Interviewer: How does a binder cover a nonpolar patch while also satisfying the charges and histidines around it? That is the problem at this largely helical site on a bacterial DUF86 domain-containing protein.

The target is: MIAATPIRERLLEIEANARLLAELRATPVEAFVREPKVYKLAERCFQVAIECMIDVADHLIAERGWPRPESGHEALRTLGAQGVLPLSFAERIAPMAGLRNLLVHGYMAIDRRKLHSHLSRVEDFREFIRHVEAYLAASP

The starting minibinder, of 73 residues, is: RNEIADKIAKLYGEFAKKHRGGDIEEAEMRADASLYDLYTSPKFRERELEAFTEEEKEEIVKLVEEFFELAKQ

Predicted starting complex, target first:
Amino acid sequence: MIAATPIRERLLEIEANARLLAELRATPVEAFVREPKVYKLAERCFQVAIECMIDVADHLIAERGWPRPESGHEALRTLGAQGVLPLSFAERIAPMAGLRNLLVHGYMAIDRRKLHSHLSRVEDFREFIRHVEAYLAASP
Amino acid sequence: RNEIADKIAKLYGEFAKKHRGGDIEEAEMRADASLYDLYTSPKFRERELEAFTEEEKEEIVKLVEEFFELAKQ
Repeated sequence: MIAATPIRERLLEIEANARLLAELRATPVEAFVREPKVYKLAERCFQVAIECMIDVADHLIAERGWPRPESGHEALRTLGAQGVLPLSFAERIAPMAGLRNLLVHGYMAIDRRKLHSHLSRVEDFREFIRHVEAYLAASP
Repeated sequence: RNEIADKIAKLYGEFAKKHRGGDIEEAEMRADASLYDLYTSPKFRERELEAFTEEEKEEIVKLVEEFFELAKQ
């Protein structure tokens, strides 16, 4: 039996940050790159949302006794391999672990224009939530 | 430095589409997200570039190393 409450708390956090990112997506790229309140918020929202996705994956892996991943990439790919996520979707989102690593390590700041382009991927967070919720409903 | 990052994304996208198919813009975004791990993790690098030829791998790795060397200046 999976203890679902900690997972659902993290899913709520993903949704909250994805909602903020969706709002920031409306910002024209030229304004985005010049406004620290905007691009720093986007950086933080990406970091938190991605960390929560990896935390959800780690929690499911631990609860199911699946092999322990060595990275956030592997954690997300394991959800694909175990049927929590479609395989193609898991492969598409696994690189987000890399984006989180880039953002966390600060001194190698991502290009703000490229960060803005990642706002097109906000729906991936919502799709992750839907798959995990469906999995939990089918596996109480 | 941005010019090098753009070149990495473009070449990776071309190589990824050639060997794995799929959308080139998605591959370019994947390359952008992977820069830190391509630079710092030999294990990630080996897995991520597995489908590429040795010449293609060498080209990507050289540019990634150049990108981060300039960041140290």

Designer: The structures and binding effects here may be plausible, but all are computed rather than measured. Each candidate adds mutations to the best binder so far, the reference, and is compared with it.

Interviewer: What happens with K43W and E48Q, in helix 3?

Designer: The candidate ranks far worse, with no reliable placement on the target. In the reference, K43 forms a salt bridge with target E70, while E48 only grazes target R77. Tryptophan cannot replace that charge pair, a likely cost, though neither mutation is tested alone.

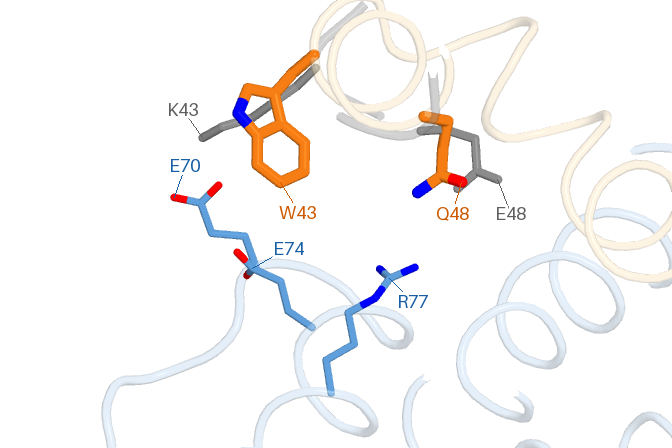
K43W and E48Q near target E70, E74 and R77, with old side chains gray, new ones orange and target residues blue. These views use one predicted model apiece and draw its polar contacts as dashes; only those that persist from model to model count as bonds in the text.

Interviewer: And F44M, in the same helix?

Designer: Predicted affinity is essentially unchanged, so the reference stays. Methionine rests against target H73 as phenylalanine does, suggesting that the ring is dispensable. Binder K43 gains a salt bridge to target E74, while binder D37 loses its hydrogen bond to H73.

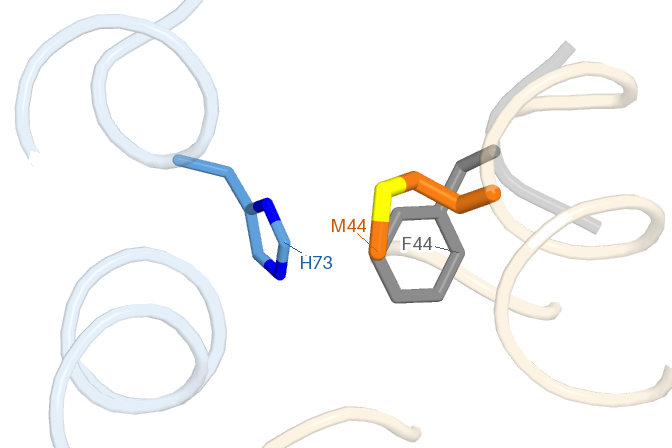
F44M beside target H73.

Interviewer: What about E48I with F68S?

Designer: That ranks far worse, and its binding mode is uncertain. F68, in helix 4, lies against target M108 in the reference. A small, polar serine probably covers that methionine poorly, but E48I may contribute too.

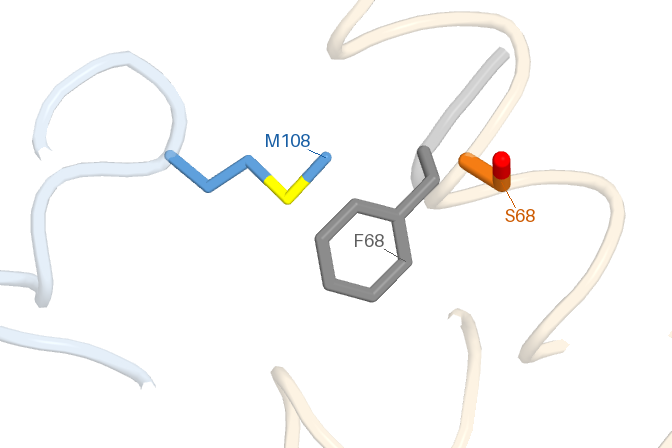
F68S, laid onto the reference pose, near target M108.

Interviewer: How do R1Y and A33L fare?

Designer: They rank about level with the reference and are not kept. At the binder's N-terminus, tyrosine makes fuller contact with target A109 and hydrogen-bonds to the backbone of target M108. In helix 2, leucine keeps alanine's contacts with target P95 and L99 and reaches H118. The added contacts bring no evident gain.

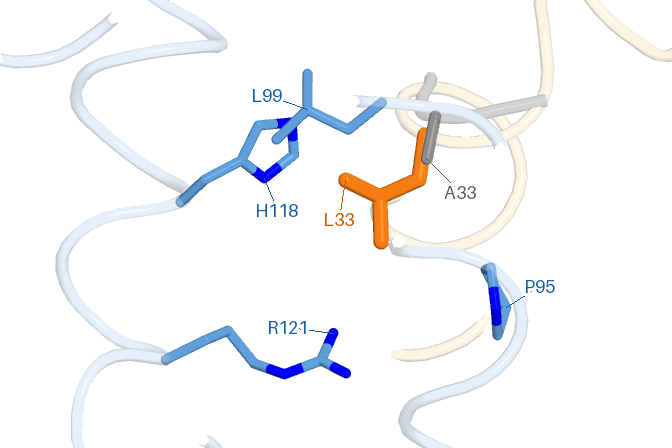
A33L among target P95, L99, H118 and R121.

Interviewer: What does D6L do in helix 1?

Designer: Predicted affinity decreases, and no dependable complex emerges. D6 forms a salt bridge with target K114, which leucine cannot do, so the negative charge appears useful there.

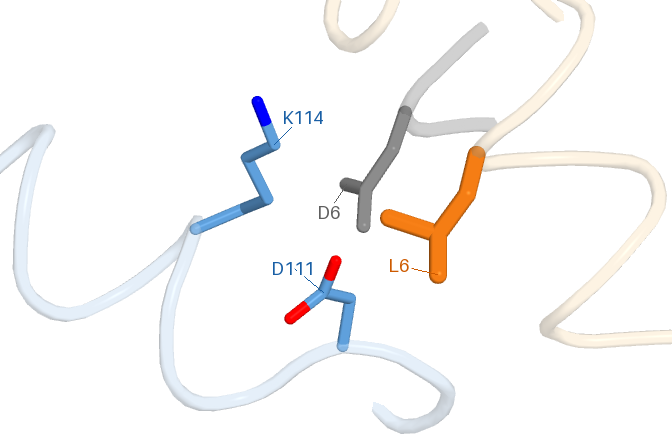
D6L near target D111 and K114.

Interviewer: And D37L, in helix 2?

Designer: It ranks far worse, without a settled pose. D37 hydrogen-bonds to target H73 and N101 in the reference. Leucine's side chain offers neither a polar partner, which probably explains the loss.

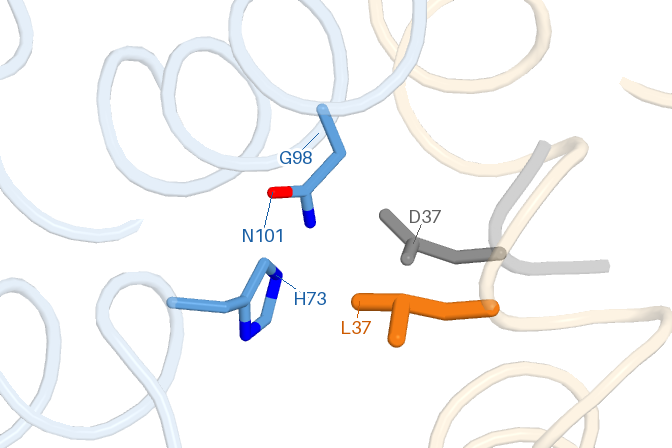
D37L beside target H73, G98 and N101.

Interviewer: What comes of A5L with A33N?

Designer: Predicted affinity increases, and this becomes the reference. N33 retains the contacts with target P95 and L99, including a backbone hydrogen bond to L99, and adds a hydrogen bond to target H118. L5, in helix 1, only brushes target A109, D111 and K114. The new bond is a plausible cause, but the two mutations share the credit.

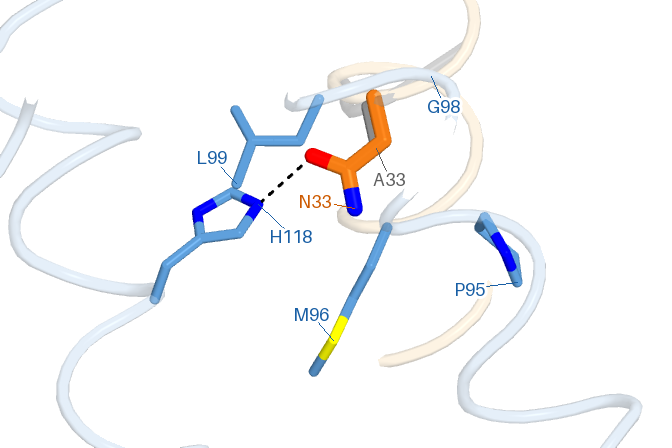
A33N among target P95, L99 and H118.

Interviewer: How about N2R and K43F?

Designer: The pair ranks far worse and cannot be placed reliably. The mutations replace a helix 1 asparagine that hydrogen-bonds to target D111 and the lysine paired with target E70. Both candidates that make binder position 43 aromatic fare badly, hinting that its charge matters.

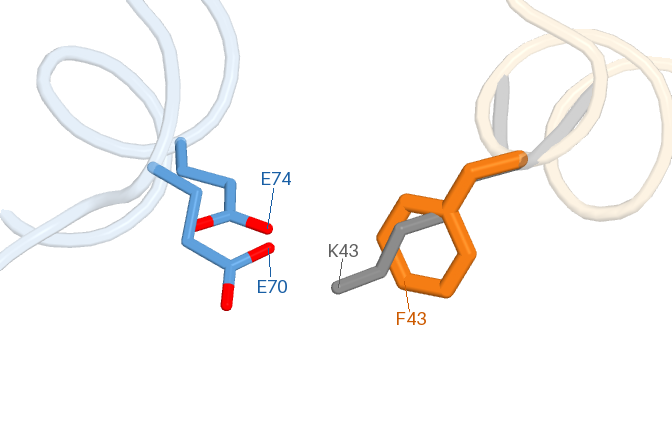
K43F, overlaid on the reference pose, near target E70 and E74.

Interviewer: What about R30D and D32F, in helix 2?

Designer: Predicted affinity decreases sharply, leaving the pose unresolved. R30 lies against target P95, close to the like charge of target R77, so an acid might look attractive there. But D32 forms a salt bridge with target K114, and losing it may outweigh any relief from repulsion.

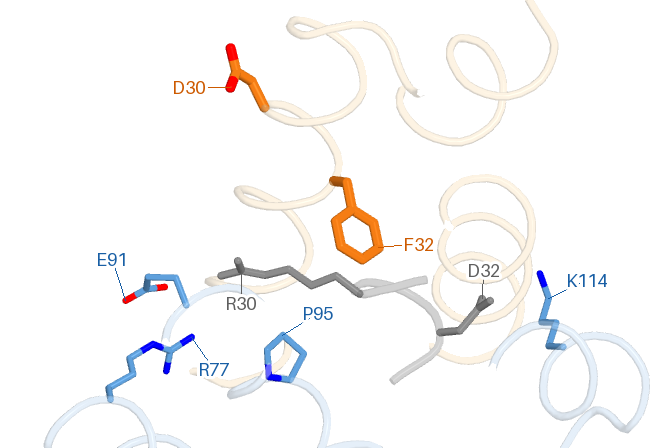
R30D and D32F, laid onto the reference pose, with target R77, E91, P95 and K114.

Interviewer: And N2K with R47N?

Designer: This candidate ranks worse. Lysine only skims target D111, losing asparagine's hydrogen bond, so an opposite charge nearby does not guarantee a salt bridge. Binder position 47, in helix 3, has no consistent contact before or after. Hydrogen bonds from binder N33 to target L99 and binder D37 to target H73 also disappear.

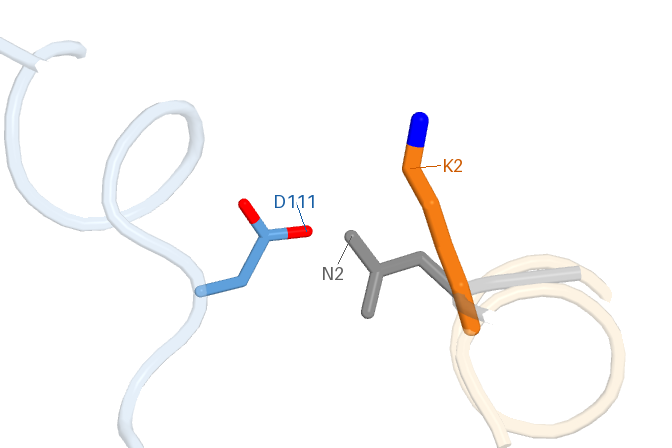
N2K beside target D111.

Interviewer: What do R30V and F67N give?

Designer: A decrease in predicted affinity. Valine still meets target P95 and removes the like charge near target R77. In helix 4, however, asparagine gives up F67's contact with target A109, and elsewhere binder N33 loses its packing against P95. Reduced nonpolar contact may be responsible.

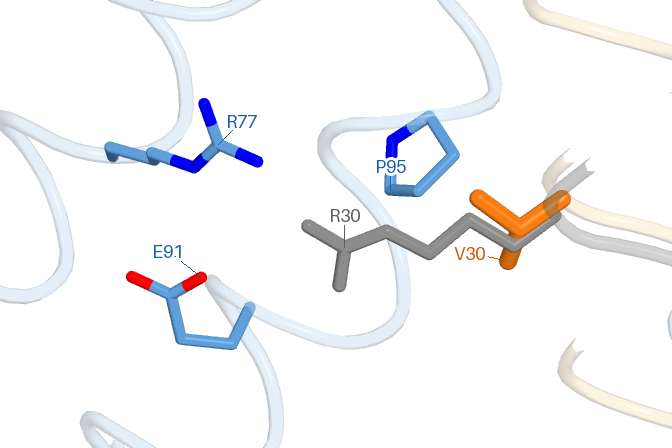
R30V near target R77, E91 and P95.

Interviewer: How do E26Q and Y36T fare, in helix 2?

Designer: They rank far worse, with no trustworthy pose. E26 is only at the edge of target R92 in this reference, whereas Y36 spreads across target N101, L102 and H105. Threonine is probably too short to cover that surface, although its effect is not isolated.

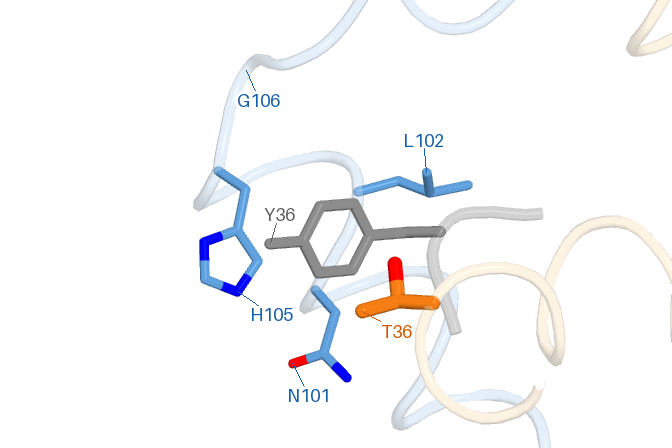
Y36T with target N101, L102, H105 and G106.

Interviewer: What about A71V, in helix 4?

Designer: It ranks better and joins A5L and A33N in the reference. Alanine hardly reaches target M108, while valine nestles against both M108 and A109. The extra nonpolar bulk seems to suit this patch. Binder D37 loses its hydrogen bond to target H73, so that particular bond appears dispensable.

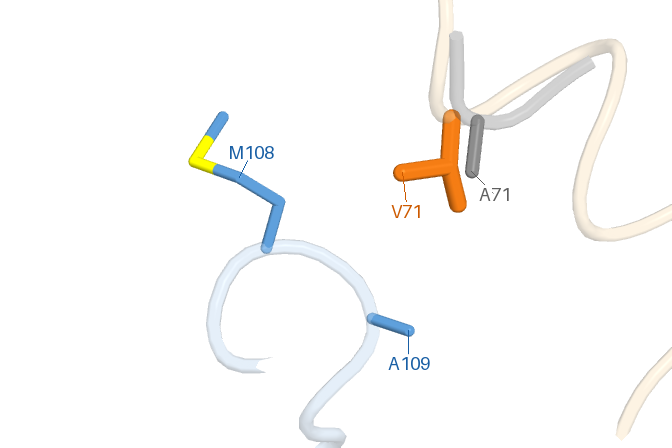
A71V beside target M108 and A109.

Interviewer: And E14K with N33A?

Designer: Predicted affinity decreases greatly. Binder position 14, in helix 1, makes no lasting contact either way. Restoring alanine removes position 33's hydrogen bond to target H118, and binder V71 loses contact with target M108. New hydrogen bonds elsewhere, including binder D32 to H118, apparently do not compensate.

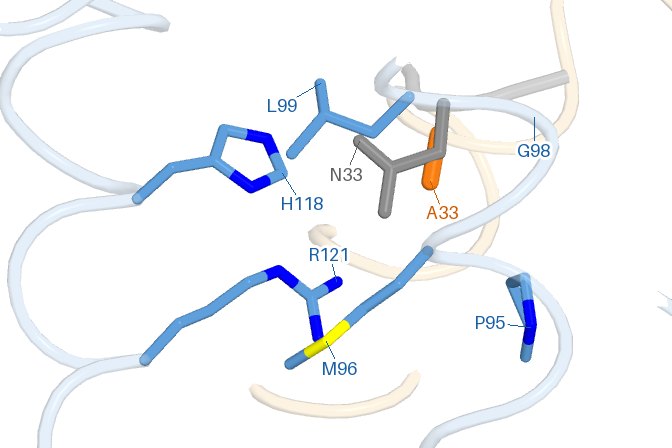
N33A among target P95, L99, H118 and R121.

Interviewer: What does N33A do alone?

Designer: It also ranks far worse, this time without a convincing pose. That isolates asparagine's value in this reference, plausibly through its bond to target H118.

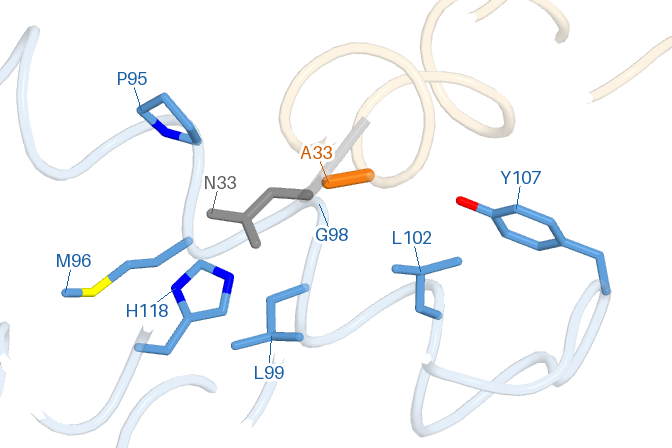
N33A near target P95, L99, L102 and H118.

Interviewer: And N33A together with S34N?

Designer: This ranks far better and becomes the reference. A33 loses the bond to target H118 but keeps its contacts with target P95 and L99. Next to it in helix 2, where serine has no stable contact, N34 hydrogen-bonds to target H73 and leans against P95. Binder R30 also gains a salt bridge with target E91. Since N33A alone is harmful, S34N accounts for the rescue, perhaps by supplying another polar anchor. Whether it would also help beside N33 is untested.

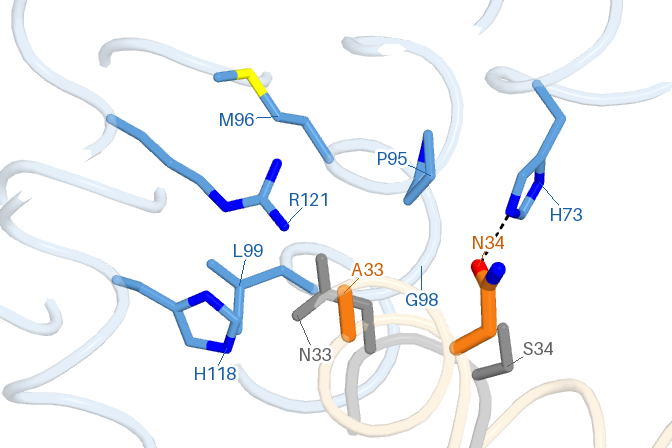
N33A and S34N among target H73, P95, L99 and H118.

Interviewer: Which design is best overall?

Designer: That one, which ranks far better than the start and has a confidently predicted interface. It carries A5L, S34N and A71V, with position 33 back to alanine.

Its sequence is: RNEILDKIAKLYGEFAKKHRGGDIEEAEMRADANLYDLYTSPKFRERELEAFTEEEKEEIVKLVEEFFELVKQ

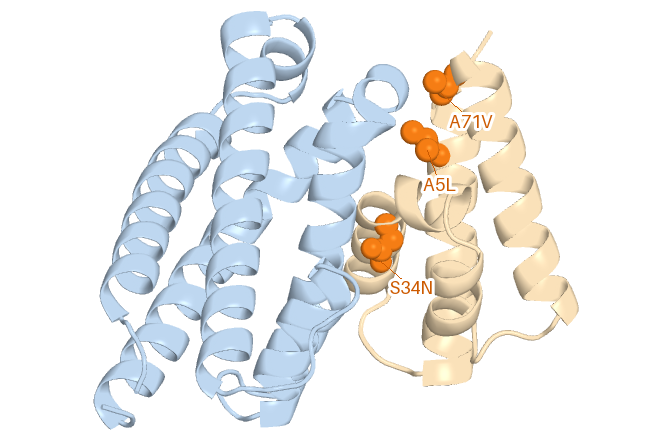
The final complex, with the target pale blue, the binder pale orange and the side chains changed by A5L, S34N and A71V as orange spheres.

Interviewer: So what does this target want from a binder?

Designer: The predictions favor an interface centered on helix 2: A33 against target P95 and L99, paired with N34 bonding to target H73; a broad ring at 36 across target N101, L102 and H105; and D37 bonding to target N101. Around that, they favor acids at binder positions 6 and 32 facing target K114, lysine at 43 facing target E70, and phenylalanine or methionine at 44 against target H73. Nonpolar binder residues at 67, 68 and 71 cover the patch formed by target M108 and A109. The evidence for binder positions 32, 36, 43, 67 and 68 comes from paired mutations, so it is less certain.

The predictions disfavor swapping charged contacts for hydrophobic ones, shrinking the interface aromatics to small polar residues, and removing the binder's asparagine at 33 without supplying one at 34.